# Designing a minibinder against a phage head-tail adapter protein

The target was a phage head-tail adapter protein from Bacillales, or possibly one domain of it: MVNKRIRDSLNDGFAYYGTKETRRSERGKRIGEKFVEMGRLAYQEMSSREQDFDLVQAMSRALDLKIRTLRPPHLDRATLSKLKMVIDGIEYDVIRVDSDREKRYLYFYLQEVGAFEQDKAENAGAD

The starting binder had 82 residues: SWEIKDLEVEAGDFKVKDLEYYPYDKLILLHVEITDKVTGKKEVRNVEFDVPDMTAEEIAENAEEVIREALKLLAERLNAQR

Co-folded model of the target and the binder:
């Protein structure tokens, strides 16, 4: 039965995760990218610590956002670290995904790519 | 994929839109739509409930009953905060 303990800390929003796929014209020309959403995770924004910045900087990346989420049942950390995330209309690269010692939460270290565009406009000009 | 979407389970000011089951932690996350009685404004609040004695099959088969029990607990918690 449902336990009386209730938690509601994952309320800073939803992080949508997925892949980027190449869009091509009917002639096969690359014309952009599209985000293919695989799912979403409720998240809580976390404060970054000095060691978090040191870790990300050692990878030659920038830490723009750190979040925690629950662990989705169908994806592991290695797969999640290869995906993109969209949060509040901003696209992020996943730099690293850690789990805590109790293995309840995942921590995503994110680097901002730019404003999210679901269907990037054709940039090859009129053919 | 352990989600139940487009739910219509209501209790008082609460309506559950989605249920997500996290088997590693044996918990459910409910996406609870809450309606403010004064303004009519709706918002979603994500609430975690432990289900240590239930399997995925039991939750799926009894989803409405599980959700109503969870919403009762949530209502009790929110009323205690007033």
């Amino acid at each position: 039965m449902v336990n009386k303990r209730i938690r509601d800390s994952l309320n800073d929003g939803f992080a949508y995760y997925g892949t980027k796929e190449t869009r091509r014209s009917e002639r096969g020309k690359r014309i952009g990218e599209k985000f293919v959403e695989m799912g979403r995770l409720a998240y809580q924004e976390m404060s970054s610590r000095e060691q978090d910045f040191d870790l990300v900087q050692a990878m030659s990346r920038a830490l723009d956002l750190k979040i925690r989420t629950l662990r989705p049942p169908h994806l592991d950390r290695a797969t999640l670290s290869k995906l993109k995330m969209v949060i509040d209309g901003i696209e992020y690269d996943v730099i690293r995904v850690d789990s805590d010692r109790e293995k309840r939460y995942l921590y995503f270290y994110l680097q901002e790519v730019g404003a999210f565009e679901q269907d990037k406009a054709e940039n090859a000009g009129a053919d | 994929s352990w989600e139940i979407k487009d739910l219509e389970v209501e209790a008082g000011d609460f309506k559950v839109k989605d249920l997500e089951y996290y088997p590693y932690d044996k918990l459910i996350l409910l996406h609870v739509e809450i309606t403010d009685k004064v303004t009519g404004k709706k918002e979603v609040r994500n609430v975690e409930f432990d289900v240590p004695d239930m399997t995925a099959e039991e939750i799926a088969e009894n989803a409405e009953e599980v959700i109503r029990e969870a919403l009762k607990l949530l209502a009790e918690r929110l009323n205690a905060q007033r």

The site combined the target's N-terminal loop, rich in basic residues, with a surface formed by F14, R40, A42, L70 to P73 and R104. The binder's strand 4 made backbone hydrogen bonds to that loop, its helix covered target V2 and I6, and strands 2 and 3 reached the rest of the site.

All structures and binding outcomes here came from a prediction model, and none was measured in an assay. Each variant was compared with its parent, the best design up to that point. Numbered positions always belong to the binder.

## The central strands

Variant 1 changed L to Q at position 27 and R to F at position 45. L27 had rested against target L70, and R45 had formed a salt bridge with target D8. Computed binding went down. The binder took a different pose, with Q27 hydrogen-bonded to target R104 and Y105 and F45 grazing target R40 and P73. The lost nonpolar contact and the lost charge pair may both have helped anchor the original pose.

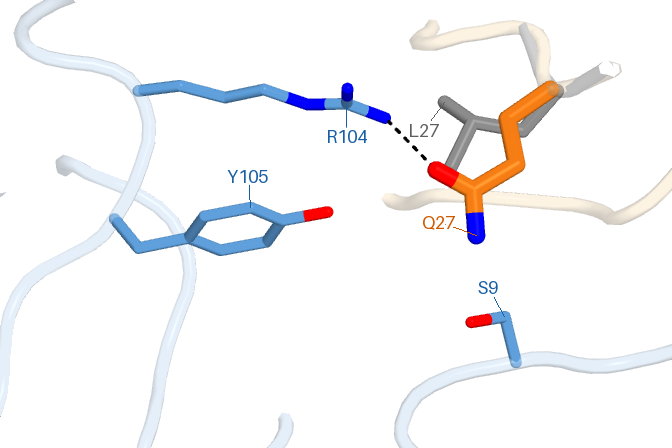
L to Q at position 27 near target S9, R104 and Y105, with the parent laid onto the new pose, the old side chain gray, the new one orange and target residues blue. Each close-up shows one of several predicted models, with close polar atoms joined by dashes; the description keeps to bonds found in a majority of the models.

Variant 2 changed V to A at position 44 and E to K at position 48. V44 had only brushed target N11, whereas E48 paired its backbone with target R7, lay against L70 and formed a salt bridge with R104. The predicted loss was large, and the model could not place the binder reliably. A lysine between two target arginines was a plausible cause, though it was not tested alone.

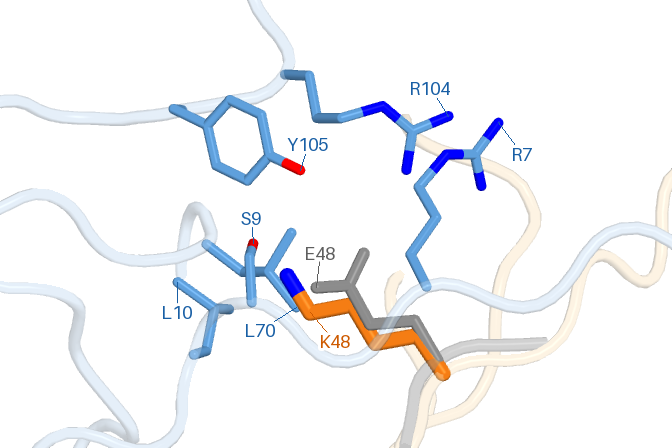
E to K at position 48, laid onto the parent's pose, near target R7, L70 and R104.

In variant 3, L became W at position 29, which touched target L70, and D became L at position 50, which bonded to the backbone of target N3 and made salt bridges with R7 and R104. It was a poorer predicted binder. W29 extended to target F14 and A42, while L50 lost the salt bridges and moved its backbone bond to target R5. The added aromatic surface apparently did not offset the rearrangement along the loop.

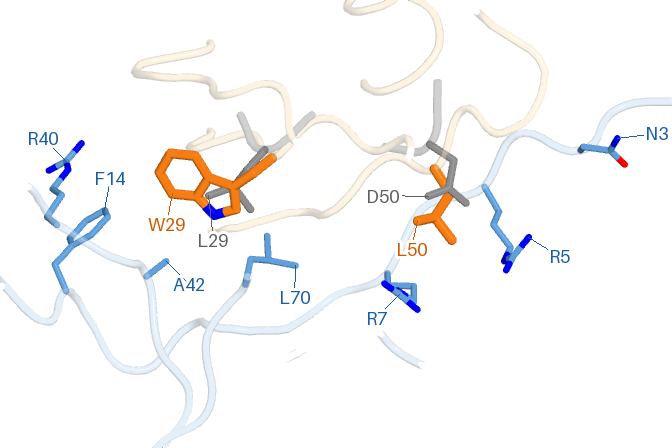
D to L at position 50 and L to W at position 29, with target N3, R5, R7, F14, A42 and L70.

Variant 4 changed N to Y at position 46 and E to W at position 48. N46 had hydrogen-bonded to target L10 and N11, and E48 had engaged target R7 and R104. The pair was predicted to destabilize the complex severely, and no dependable pose emerged. Two large rings may have crowded a closely paired strand.

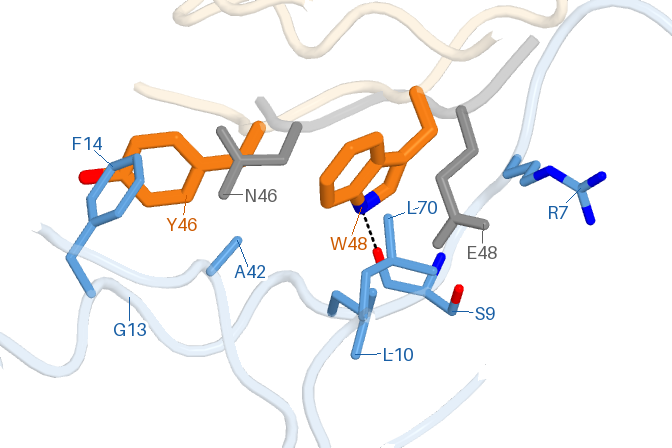
E to W at position 48 and N to Y at position 46, near target R7, L10, F14 and L70.

Variant 5 changed E to D at position 48, shortening the partner of target R104, and L to E at position 74, a helix residue lightly touching target I6. Predicted affinity was far lower, with the binding mode left uncertain. The shorter acid might have lacked reach, or the new charge might have disturbed a nonpolar part of the helix. This variant could not separate the two.

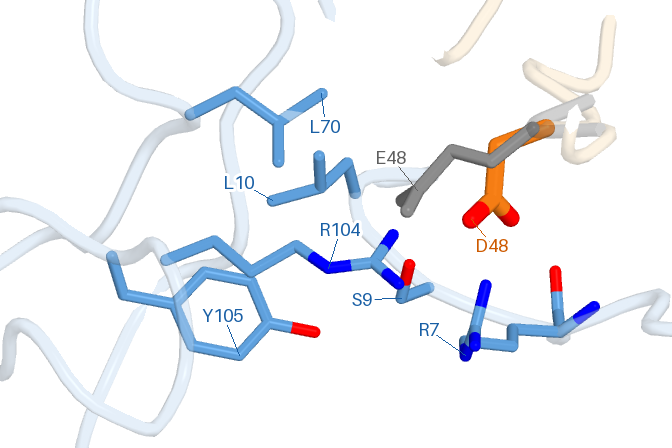
E to D at position 48, near target R7, L70, R104 and Y105.

## Around target L70 and R104

Variant 6 changed I to V at position 4, which had no consistent target contact, and L to F at position 27, beside target L70. Computed binding fell, and the model settled on no trustworthy pose. The ring may have been too large for this spot, although an effect of position 4 could not be excluded.

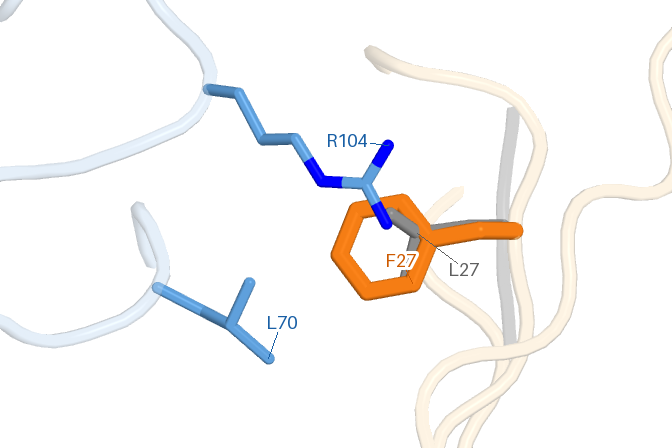
L to F at position 27, with target L70 and R104.

In variant 7, Y became I at position 22 and Y became F at position 24. Both tyrosines had leaned on target R71, and Y22 also on L70. This was a much poorer predicted binder, with an unresolved placement. Tyrosine offers a flat ring and a hydroxyl, both suited to an arginine neighbor, and losing one ring and both hydroxyls may have mattered.

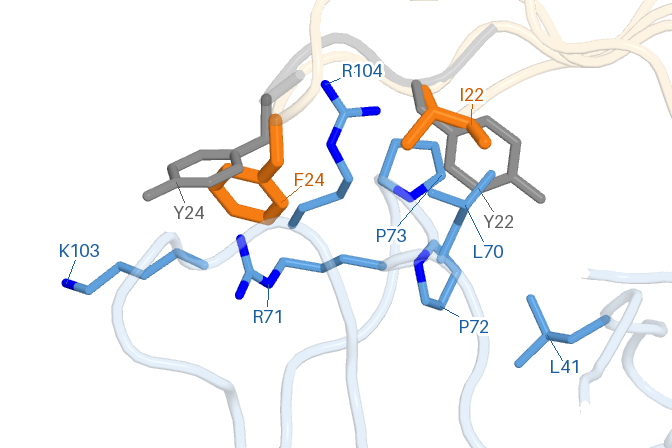
Y to I at position 22 and Y to F at position 24, laid onto the parent's pose, near target L70, R71, P72 and P73.

Variant 8 changed V to I at position 44, at the fringe by target N11, and E to Y at position 48, among target R7, L70 and R104. Computed binding dropped sharply, again without a reliable pose. As with tryptophan, a bulky neutral ring seemed ill suited to this basic patch.

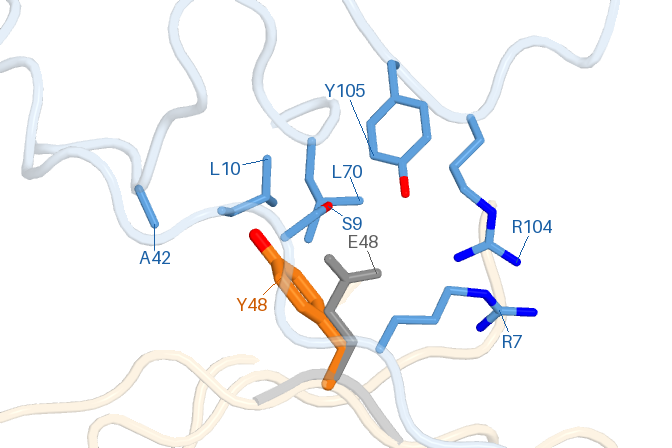
E to Y at position 48, laid onto the parent's pose, near target R7, L10, L70 and R104.

Variant 9 changed D to E at position 18, E to S at 48, D to N at 50 and L to E at 73. D18 had paired with target R40, E48 and D50 with target R104, and L73 had covered target V2 and K4. The result was a predicted loss. E18 kept its salt bridge, but S48 retained only its backbone pairing and N50 only a hydrogen bond to target R7. New salt bridges, from E73 to target R5 and binder D25 to target R104, apparently did not compensate.

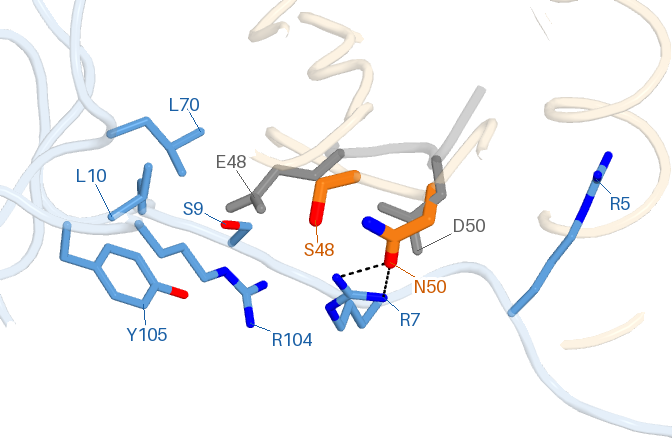
E to S at position 48 and D to N at position 50, with target R5, R7, L70 and R104.

Variant 10 changed L to V at position 27, next to target L70, and D to E at position 53, which had no lasting target contact. Predicted affinity was higher, and both substitutions were carried forward. V27 lay against target R104 and E53 stayed clear of the target, while binder E48 now also reached target L10 and Y105. A smaller nonpolar residue may have let the sheet sit closer, consistent with the results for Q and F, though position 27 was never varied alone.

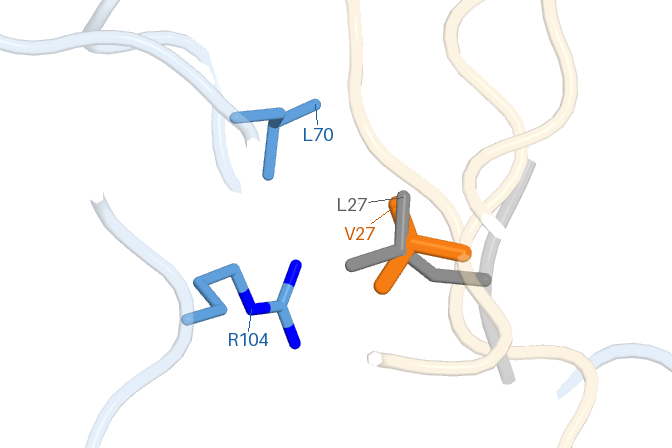
L to V at position 27, with target L70 and R104.

Variant 11 changed E to Y at position 3, E to M at 48, D to S at 50 and L to E at 73. E3 had skimmed target R40, the acids at 48 and 50 had paired with target R104, and L73 had touched target V2 and K4. The predicted loss was steep. Y3 remained marginal, M48 kept its contacts with target R7 and L70 but not the salt bridge, and S50 and E73 both moved to target R5. As in variant 9, neutralizing both acids and charging the helix face probably disturbed the fit of the loop.

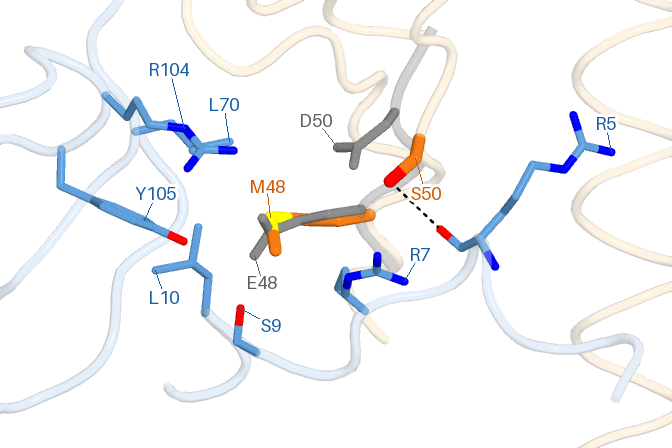
E to M at position 48 and D to S at position 50, with target R5, R7, L70 and R104.

## The helix and the edge of the sheet

Variant 12 changed K to L at position 5, H to R at 31, L to F at 73 and R to Y at 77. K5 had been away from the target, H31 had touched target F14, L73 target V2 and K4, and R77 target I6. The set was predicted to stabilize the complex and became the parent. F73 spanned target V2 to K4, and Y77 covered target I6 and D8. L5 made no regular contact, and R31 stayed on target F14 despite the like charge of target R40 nearby. The aromatic rings plausibly gave the loop a broader surface to lie on.

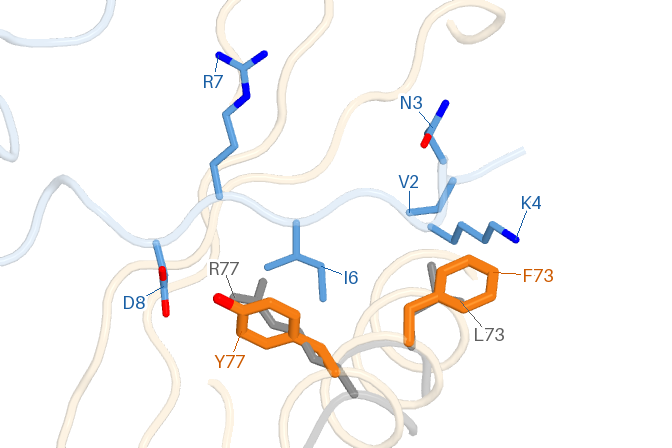
L to F at position 73 and R to Y at position 77, with target V2, N3, K4, I6 and D8.

Variant 13 changed W to L at position 2, A to H at 70, F to M at 73 and Y to V at 77. W2 had no stable target contact, A70 had grazed target V2, and the two helix rings had supported the target's loop. Computed binding went down. L2 and H70 did not engage the target, M73 and V77 only brushed target I6, and binder D50 lost its backbone bond to target N3. A less extensive helix surface probably held the loop more loosely.

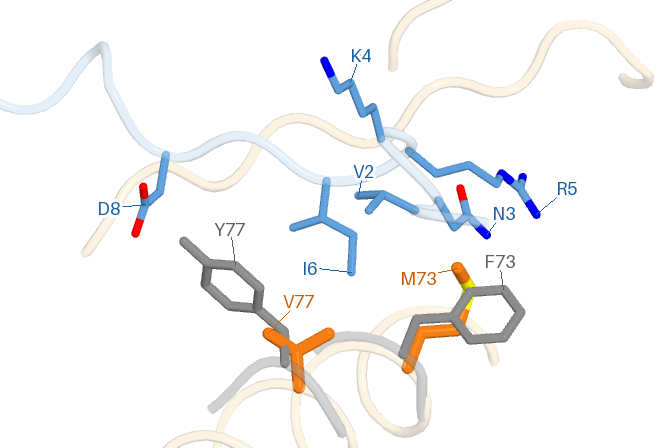
F to M at position 73 and Y to V at position 77, with target V2, K4, I6 and D8.

In variant 14, D became V at position 18, which had formed a salt bridge with target R40, and A became R at position 60, away from the interface. It was a better predicted binder, and both substitutions were kept. Neither new residue held a target contact. Instead, binder W2 settled against target F14 and R40 and hydrogen-bonded to the R40 backbone, while binder Y22 left target L70 to P72. Giving up an exposed salt bridge may have allowed this shift, but any explanation was indirect.

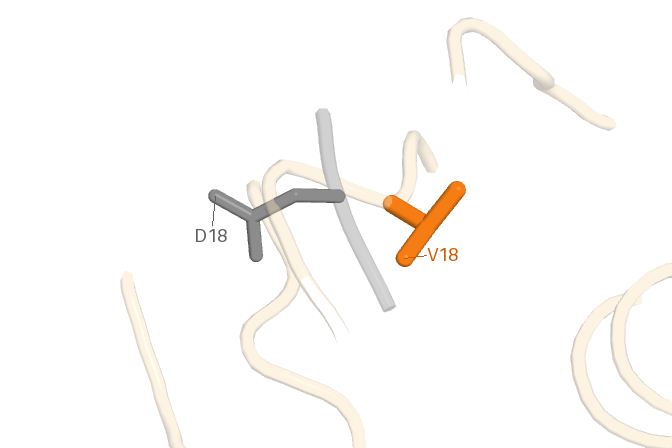
D to V at position 18, with the parent laid onto the new pose and no target residue close enough to draw.

Variant 15 restored two starting residues, changing R to H at position 31, against target F14, and F to L at position 73, now against target K4 to I6. Predicted affinity was about the same, so the parent stayed. H31 kept the F14 contact, and L73 touched target V2 and K4. By inference, Y77 or L5 may have contributed more to variant 12, with Y77 the one touching the target.

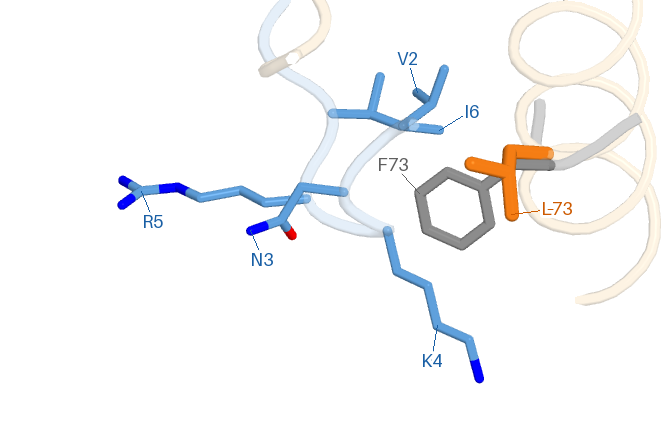
F to L at position 73, with target V2 through I6.

Variant 16 changed E to Q at positions 65 and 69. Both glutamates had touched target M1, and E69 also V2. Computed binding hardly moved, and the parent was retained. Q65 lost its contact, while Q69 stayed on target V2. Neither acid had formed a salt bridge with the target, which may explain why their charges were dispensable.

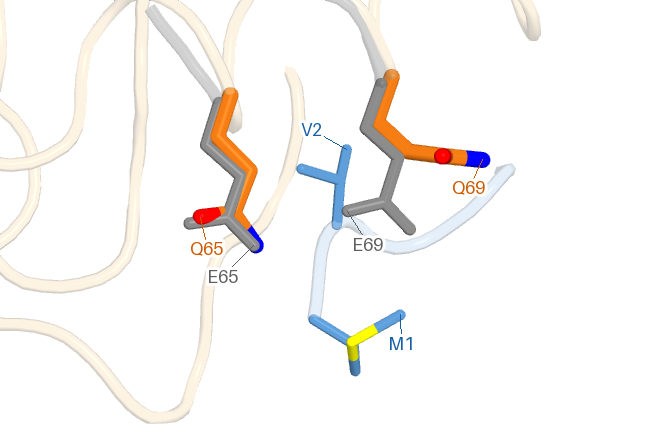
E to Q at positions 65 and 69, with target M1 and V2.

## Strand 4 and the target's basic loop

Variant 17 changed Y to V at position 22, V to S at 47, E to M at 48 and L to Y at 74. Y22 had by then rested on target L41, V47 and L74 had lightly touched target I6, and E48 had bonded to target R7, R104 and Y105. Predicted affinity was much lower. V22 lost contact, and M48 kept the backbone pairing but neither side-chain bond. S47 and Y74 both hydrogen-bonded to target D8, yet such bonds, which compete with water, apparently could not make up the difference.

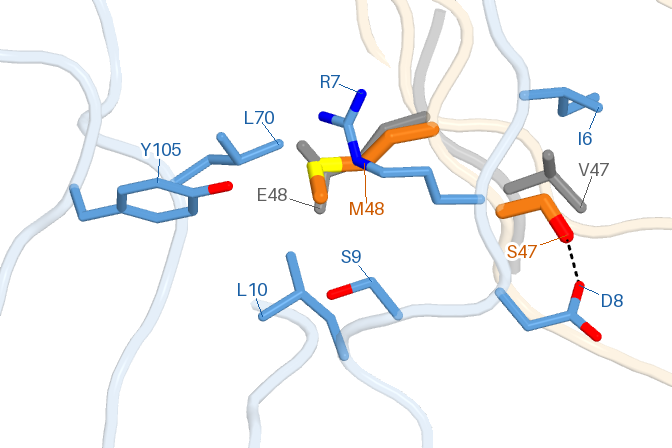
E to M at position 48 and V to S at position 47, with target I6, R7, D8, L70 and Y105.

Variant 18 changed E to D at position 48 and D to R at position 50, the two partners of target R104. Computed binding was essentially unchanged, and the parent stayed. Both backbone pairings survived, but the salt bridges disappeared and R50 sat near the like charges of target R7 and R104. The contacts did not explain this tolerance. It suggested that these salt bridges were not essential in this parent, and that E74 may have contributed to the loss in variant 5.

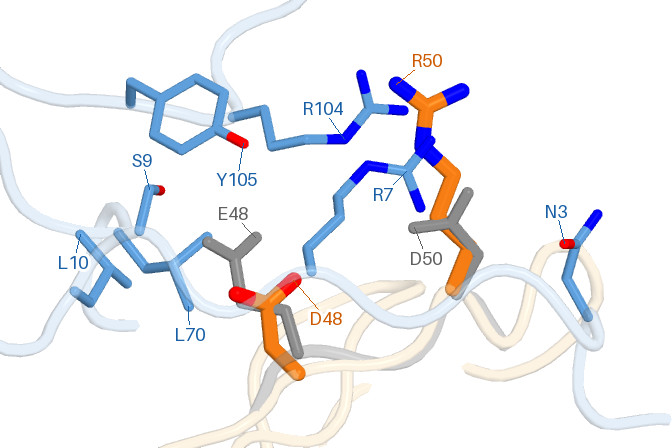
E to D at position 48 and D to R at position 50, with target N3, R7, R104 and Y105.

## What the target wants from a binder

The best design overall was variant 14, which combined the substitutions of variants 10, 12 and 14: SWEILDLEVEAGDFKVKVLEYYPYDKVILLRVEITDKVTGKKEVRNVEFDVPEMTAEEIRENAEEVIREALKFLAEYLNAQR

It was a far better predicted binder than the start, and its interface was modelled with confidence.

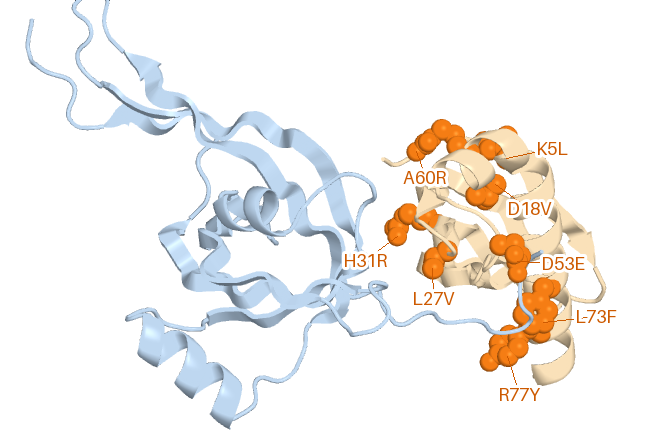
The final complex, with the target pale blue, the binder pale orange and side chains that differ from the start as orange spheres.

The predictions favored a binder whose strand 4 paired with the target's N-terminal loop, through backbone bonds from position 48 to target R7 and from position 50 to target N3. Position 48 appeared to need an acid. Glutamate made the fullest contacts, aspartate was tolerated in one setting, and every variant with a neutral or basic residue there lost predicted affinity. Position 50 was more permissive. N46 and R45 added polar links to target L10, N11 and D8.

Around that strand, the predictions favored a small nonpolar residue at position 27, tyrosines at 22 and 24, and W2 against target F14 and R40. On the helix they favored F or L at 73 and Y at 77, covering the loop around target I6. Charge mattered little at 65 and 69, and the salt bridge from position 18 could be given up.

The predictions argued against bulky rings at 27, 46 and 48, acids at 73 and 74, and loss of the ring at 22. Because substitutions always came in groups, each of these preferences remained an inference from the pattern across variants.